The target was a bacterial methyltransferase domain-containing protein, possibly a single domain of it, and the binder was a 64-residue minibinder. All structures and binding effects described here were computed, not measured.

Target sequence: MSNDSVCYELGCSTGTLLKNIADHNQNKKIKFVGIEVEQDMVDFANDKLSEHENIEIVCDDILNVDLEKSDMIVSYYTIQFIKPRIRQMIFDKIYESLNWGGAFILFEKVRGADARFQDITTALYTDFKIEQGFTKEEILDKTRSLKGVLEPFSTQGNLDLLQRAGFVDVMSIMKYVCFEGFLAIK

Starting binder: MDKEELLEKFLEAAKSNDEGDPKDIVIFLVSILSISDYSKKEFFKELKEYAKKNPEYRYILLRF

Predicted complex (target, then binder):
């Protein structure tokens, strides 16, 4: 008997992305596991996902969870909220937990390479928020609430985390304003 | 949805950052890489070959 494969989402929040992934892969023998530290988010996700037998949500810190060997790990705008000092430990854990040929999908906000580039990127992101319908007050309030909580790395900073963890095969899957997506294959 | 359809949807989602939902990139990519007989080690080679045959997706060659 073959084992079912496992797909993790690290920092699954309210479970929307994990649900959509599972819905698109219903006819496959895949166990989907979301990890989220915030109990309120887990409670909301569990209510949403109550009828999905192939989805489990674990309320814990990523570092505390024993990750099964898996074929897929997804981190969607999560690492940027974790203390920089422990990020390499998380990336090392991800690499070690993947089967050979397994994939890590990473989306992050990215910091500009220098002050001038950062200023340009910030201006472009502000324009994007306005186009999405945010008010000036909402933009300012969000910026203030993220101070000291959101700590983005640069593109190279994220690539260094991947390389030091052991990933050799990496590509960019999205690059837009201050947002970047990566695919890494073990 | 078959593998070629998934690949095209991934490439369209990855191409259209302003008009696409970035979550669609993840959904289609996981779906491709979860095909049971698919070798993930060959994925980057397959993308490059597809881009050579399909000019509208040549942008992907800049992502390596």
């Amino acid at each position: 008997m073959s084992n079912d494969s496992v797909c993790y989402e690290l920092g699954c929040s309210t479970g929307t992305l994990l649900k959509n992934i599972a819905d698109h892969n219903q006819n496959k023998k895949i166990k989907f596991v979301g990890i989220e530290v915030e109990q309120d988010m887990v409670d909301f996700a569990n209510d949403k996902l109550s009828e999905h037998e192939n989805i489990e949500i674990v309320c814990d810190d990523i570092l505390n969870v024993d990750l099964e060997k898996s074929d897929m790990i997804v981190s969607y705008y999560t690492i940027q909220f974790i203390k920089p000092r422990i990020r390499q430990m998380i990336f090392d854990k991800i690499y070690e937990s993947l089967n050979w040929g397994g994939a890590f999908i990473l989306f992050e906000k990215v910091r500009g390479a220098d002050a001038r580039f950062q200023d340009i990127t910030t201006a472009l992101y502000t324009d994007f928020k306005i186009e999405q319908g945010f008010t000036k007050e909402e933009i300012l309030d969000k910026t203030r609430s993220l101070k000291g909580v959101l700590e983005p790395f640069s593109t190279q900073g994220n690539l260094d985390l991947l390389q030091r963890a052991g990933f050799v095969d990496v590509m960019s899957i999205m690059k837009y304003v201050c947002f970047e997506g990566f695919l890494a294959i073990k | 949805m078959d593998k070629e359809e998934l690949l095209e949807k991934f490439l369209e989602a990855a191409k259209s950052n302003d008009e696409g939902d970035p979550k669609d990139i993840v959904i289609f990519l996981v779906s491709i890489l979860s095909i049971s007989d698919y070798s993930k080690k060959e994925f980057f080679k397959e993308l490059k070959e597809y881009a050579k045959k399909n000019p509208e997706y040549r942008y992907i060659l800049l992502r390596f």

The site combined a helical edge, running from target Leu17 to Asn25, with a largely hydrophobic set of strands bearing Met72, Tyr76, Ile105, Phe107, Met171, Ile173, Leu183 and Ile185. The binder's second helix lay across both, while its third helix and C-terminal tail sat near target Met171.

Step 1 introduced I25Y, V26L and S31H, giving a much poorer predicted binder. In the second helix, Ile25 had rested against target Phe107, Ile173 and Met174, Val26 had nestled among Leu17, Tyr76 and nearby strand residues, and Ser31 had hydrogen-bonded to Asn25. The mutant could not be placed reliably on the target. Every replacement was larger, so crowding was a plausible cause.

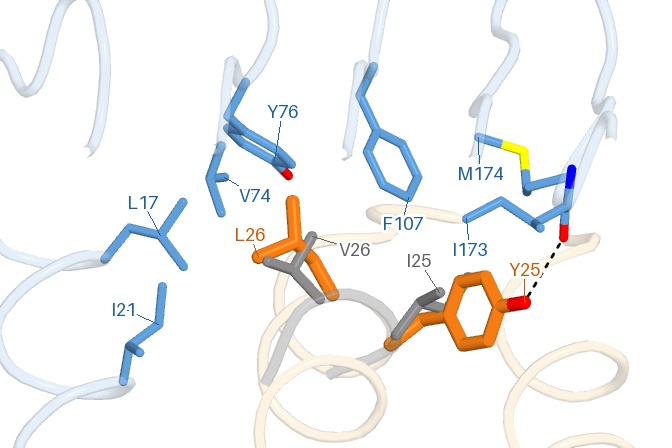
V26L and I25Y near target Leu17, Tyr76, Phe107 and Ile173, with old side chains gray, new ones orange and target residues blue. Throughout, dashed lines are the polar contacts of just the one model drawn; the discussion ignores those that don't recur across predictions.

In step 2, I27V with F44W was predicted to weaken binding sharply. Ile27 had leaned on target Asn20 and His24, and Phe44, in the third helix, had covered a patch including Met171, Leu183 and Ile185. No dependable binding arrangement emerged. Valine may have offered too little reach, or tryptophan too much bulk.

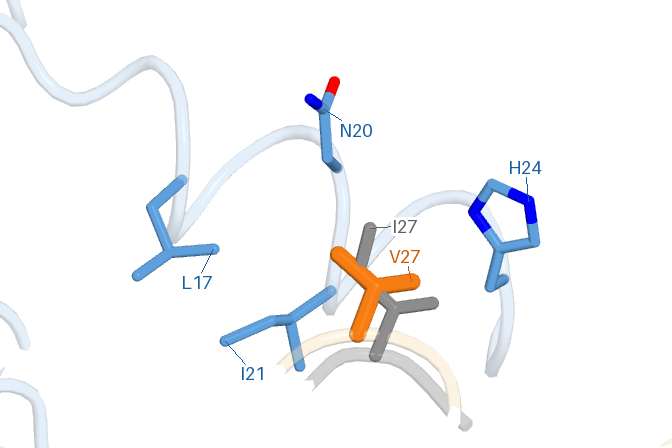
I27V beside target Leu17, Asn20, Ile21 and His24.

Step 3, D18E plus S34A, produced a better predicted binder, which became the running best. Loop residue 18 stayed against target Tyr176 but lost its hydrogen bond, while Ala34 touched target Lys28 as serine had. Elsewhere, binder Lys40 reached target Asp71 and Met72, and binder Lys41 formed a salt bridge with Asp169, although Ile25 and Val26 lost some hydrophobic contacts. Alanine favors helices and may have steadied the second one, but the benefit could not be assigned to either mutation.

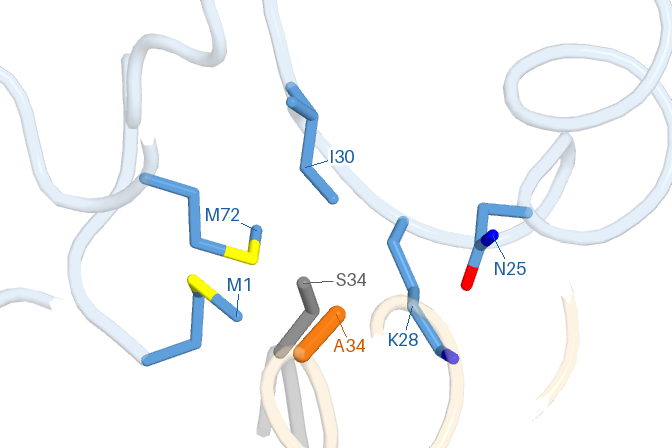
S34A with target Asn25, Lys28, Ile30 and Met72.

K40P, L47M and R63H, in step 4, made a poorer predicted binder. Pro40 shifted to target Ala103 and Ile185, and Met47 kept leucine's contact with Met171. In the tail, Arg63 had formed a salt bridge with target Glu180 despite lying near the positive Lys175; histidine instead hydrogen-bonded to Val170 and Ser172. Losing the bridge, or putting proline in the third helix, may have outweighed those gains.

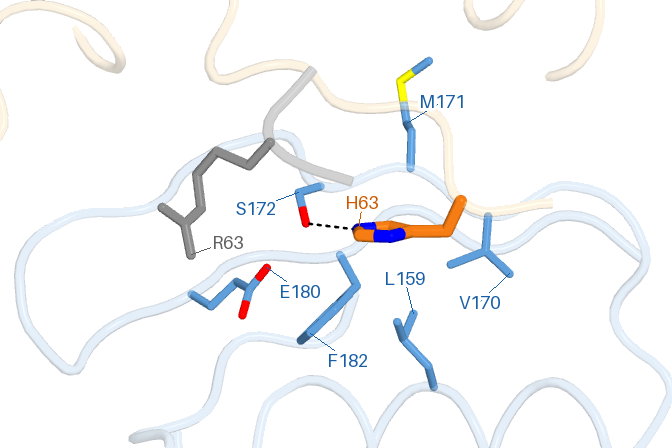
R63H near target Val170, Met171, Ser172 and Glu180, with the old binder laid onto the new pose.

Step 5 paired P22F with L47T, and predicted binding was far weaker. Pro22, early in the second helix, had touched target Tyr76. Phenylalanine spread toward Phe107, Met174, Tyr176 and Phe179, and Thr47 still met Met171, but binder Glu18 left target Tyr176 and binder Leu29 left Leu183. The added aromatic contact may have come at the cost of the helix's seating, and threonine suits helices less well than leucine.

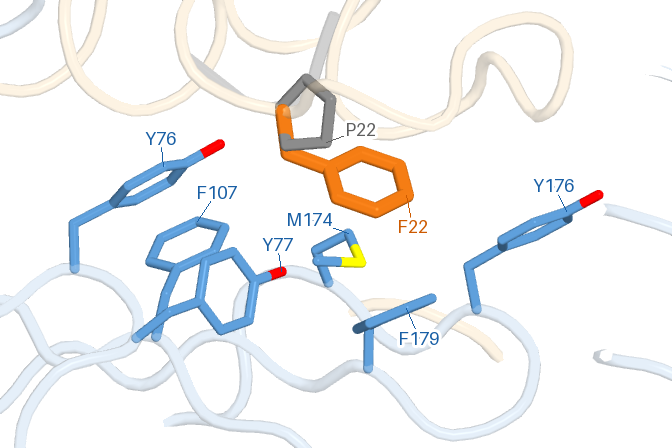
P22F among target Tyr76, Phe107, Met174, Tyr176 and Phe179.

The step 6 mutations, L47F, K48R and F64D, were predicted to weaken binding. Phe47 remained on target Met171, which Arg48 only grazed where lysine had rested. The terminal Phe64 had lain against target Leu159, Val170, Met171, Ser172 and Phe182, whereas aspartate merely brushed Thr155 and Lys175. A charged group is ill suited to that oily patch, though the changes beside Met171 could equally have been responsible.

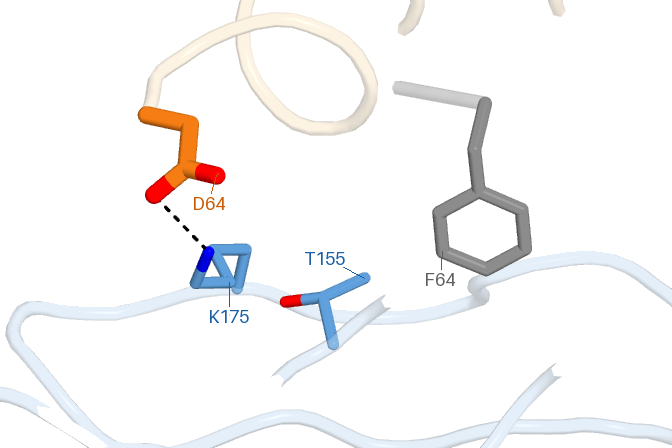
F64D with target Thr155 and Lys175, the old binder overlaid on the new pose.

Step 7 tried E18D and R63N, yielding a poorer predicted binder. The shorter Asp18 no longer held target Tyr176, and Asn63 gave up the Glu180 salt bridge for a glancing contact with Val170. Binder Ile60 also lost its backbone hydrogen bond to target Ser172, suggesting a looser tail.

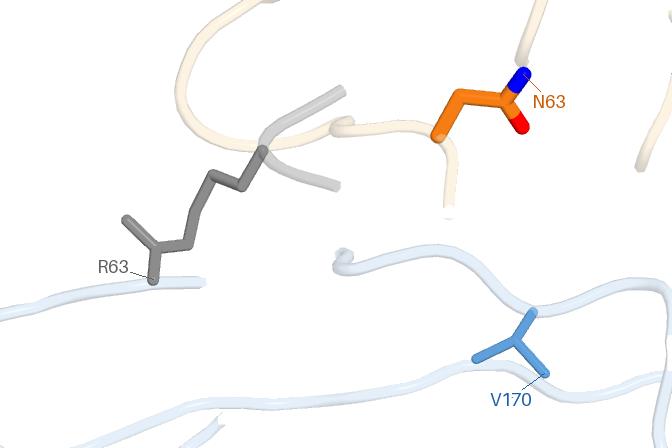
R63N near target Val170, with the old binder superposed on the new pose.

With I25W and A34E in step 8, the design was a much poorer predicted binder. Trp25 kept target Phe107 and hydrogen-bonded to the Ile173 backbone, but lost Met174. Glu34 moved from target Lys28 to Ile30, forming no salt bridge. Binder Phe10, Glu18 and Leu29 also lost their previous partners. Together with step 1, this hinted that position 25 had little room for a large ring.

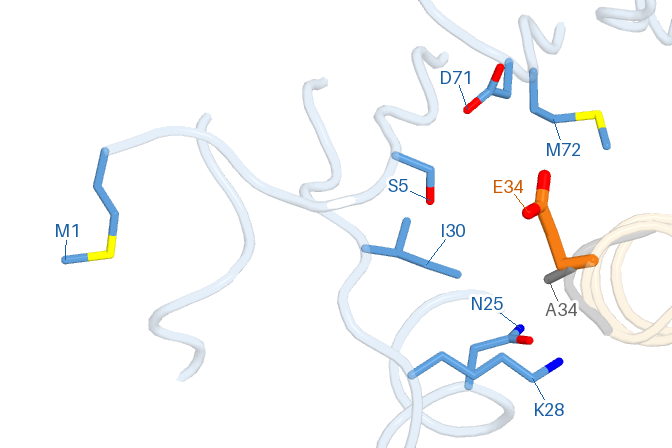
A34E near target Asn25, Lys28, Ile30, Asp71 and Met72.

Step 9 combined F44L, I60M and F64Q, which were predicted to strengthen binding and were carried into the running best. Leu44 retained phenylalanine's contacts with target Asp169, Met171, Leu183 and Ile185, dropping Val170. Met60 lay against Met171 and Ser172 and joined Ser172 in a backbone-to-backbone hydrogen bond, as neighboring strands do. Gln64 and Arg63 left the target, while binder Tyr59 reached Ser172 and Phe43 reached Leu183. The tail appeared to have found a different grip, for which Phe64 was dispensable, though no mutation was tested alone.

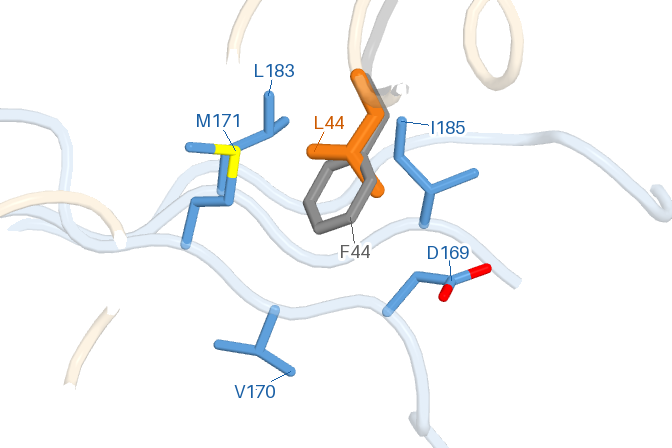
F44L against target Asp169, Val170, Met171, Leu183 and Ile185.

I27K and L62F, in step 10, were predicted to weaken binding greatly. Lys27 still lay along target Asn20 and His24, but brought a charge to a previously hydrophobic position. Leu62 had occupied the patch formed by target Leu159, Val170, Met171 and Ser172; phenylalanine failed to settle there, and binder Tyr59 lost its hydrogen bond to Ile173. The rearranged tail may have needed leucine's shape.

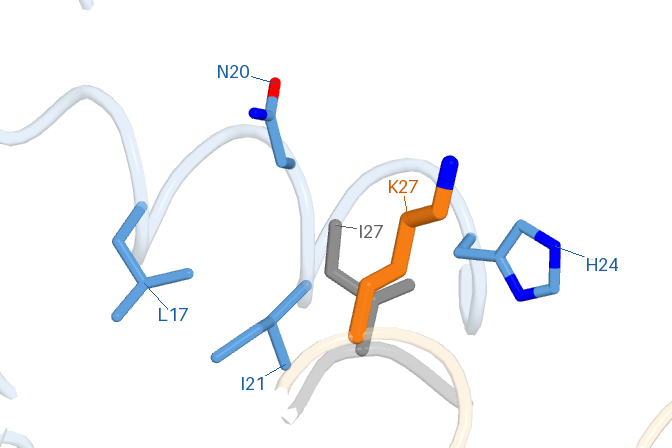
I27K alongside target Leu17, Asn20, Ile21 and His24.

Step 11 brought M60Y and L62I, and a poorer predicted binder resulted. Tyr60 lost the backbone pairing with target Ser172 and only skimmed Met174 and Lys175. Ile62 made no lasting contact, and binder Tyr59 again lost its bond to target Ile173. Isoleucine matches leucine in size but branches nearer the backbone, so shape may have mattered, unless Tyr60 alone dislodged the tail.

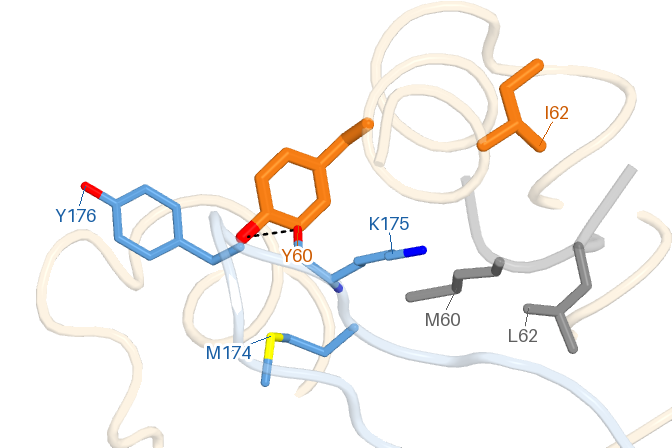
M60Y and L62I with target Met174, Lys175 and Tyr176, the old binder laid over the new pose.

In step 12, I27Q with L29Y gave a far poorer predicted binder. Gln27 kept target Asn20 and His24 and added Ile21. Tyr29 abandoned leucine's place on Ile105 and Leu183 for Ile173, while binder Ile25 lost target Met174 and Leu44 lost Leu183. The larger, more polar ring probably fitted this hydrophobic center badly, though replacing Ile27 may also have contributed.

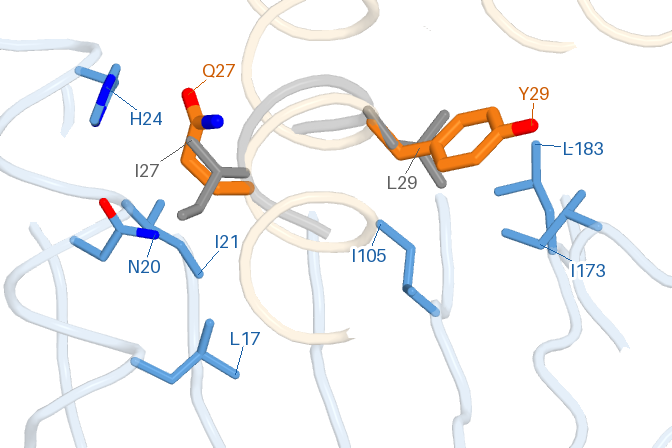
I27Q and L29Y with target Asn20, Ile21, His24, Ile105, Ile173 and Leu183.

Step 13, K23E and R63H, left predicted binding about the same, and the running best stood. Glu23, in the second helix, preserved lysine's contacts with target Leu17 and Tyr76, including a backbone hydrogen bond to Tyr76, but lost the bond to Gln132. Position 63 was off the interface before and after, unlike in step 4. Charge seemed to matter little at either position here.

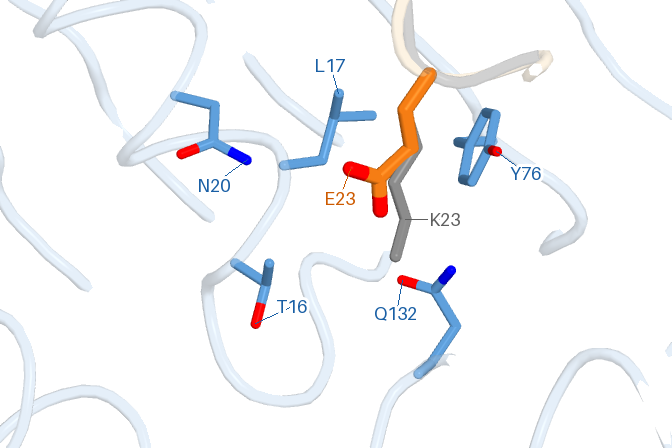
K23E near target Thr16, Leu17, Asn20, Tyr76 and Gln132.

A14S, K23S and S31A made no clear difference to predicted binding in step 14 and were not kept. Ser14, in the first helix, turned a faint contact with target Ile173 into a hydrogen bond to its backbone. Ser23 lost Leu17 and Gln132, and Ala31 lost the bond to Asn25, yet their backbone bonds to Tyr76 and Lys28 survived. The lost contacts may have been minor, or offset by Ser14.

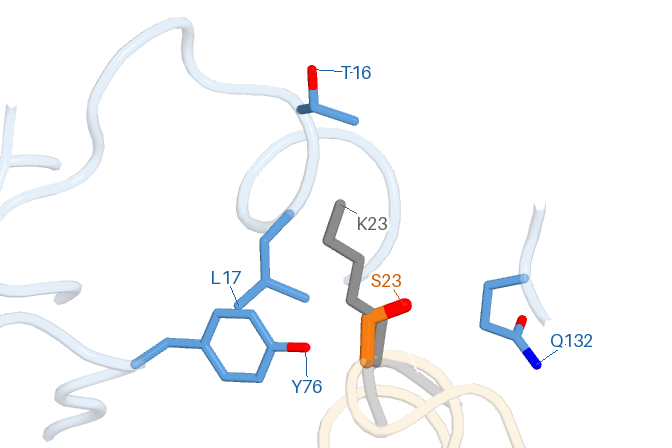
K23S with target Thr16, Leu17, Tyr76 and Gln132.

Step 15 introduced E18H, F28M and L29I, which were predicted to weaken binding. His18 sat more firmly on target Tyr176 than glutamate had, but Met28 lost phenylalanine's light touch on His24. Ile29 kept Ile105 and lost Leu183, and binder Tyr59 lost its hydrogen bond to target Met174. As with tyrosine in step 12, the replacement at position 29 seemed unable to span leucine's patch.

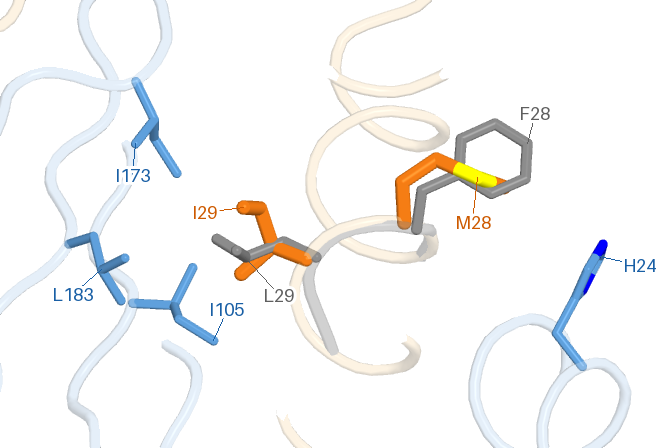
L29I and F28M with target His24, Ile105, Ile173 and Leu183.

The best design overall came from step 9 and carried D18E, S34A, F44L, I60M and F64Q. It was a far better predicted binder than the start, with a confidently modelled interface.

Final binder: MDKEELLEKFLEAAKSNEEGDPKDIVIFLVSILAISDYSKKEFLKELKEYAKKNPEYRYMLLRQ

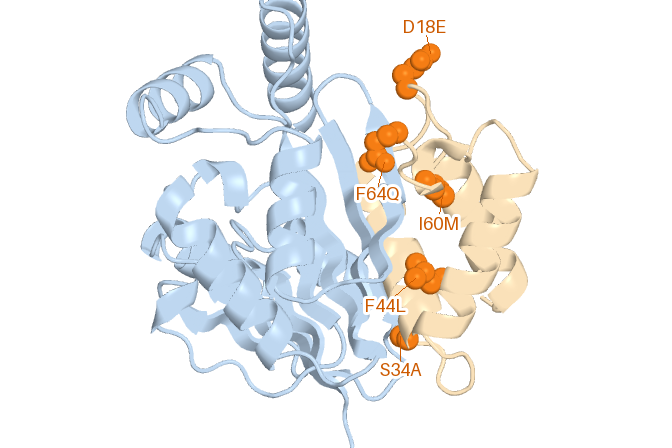
The whole final complex, with the target pale blue, the binder pale orange and side chains that differ from the start as orange spheres.

The predictions favored a binder with modest aliphatic side chains along its second helix: Ile25 and Val26 by target Phe107, Ile27 along Asn20 and His24, and Leu29 spanning Ile105 and Leu183. Pro22 by target Tyr76 and a small Ala34 by Lys28 flanked them. In the third helix, they favored Leu44 over target Met171, Leu183 and Ile185, with Leu47 also on Met171. The preferred tail had Tyr59 hydrogen-bonding to the target backbone at Ile173 and Met174, a flexible Met60 paired with Ser172, and Leu62 against Leu159 and Val170. Positions 23 and 63 tolerated changes of charge in that design, and position 31 tolerated alanine.

Because mutations always came in groups, the cautions were inferences. The predictions argued against large rings at binder positions 22, 25, 29, 44, 60 and 62, against shortening Ile27 or making it polar, and against swapping Leu29 or Leu62 even for isoleucine.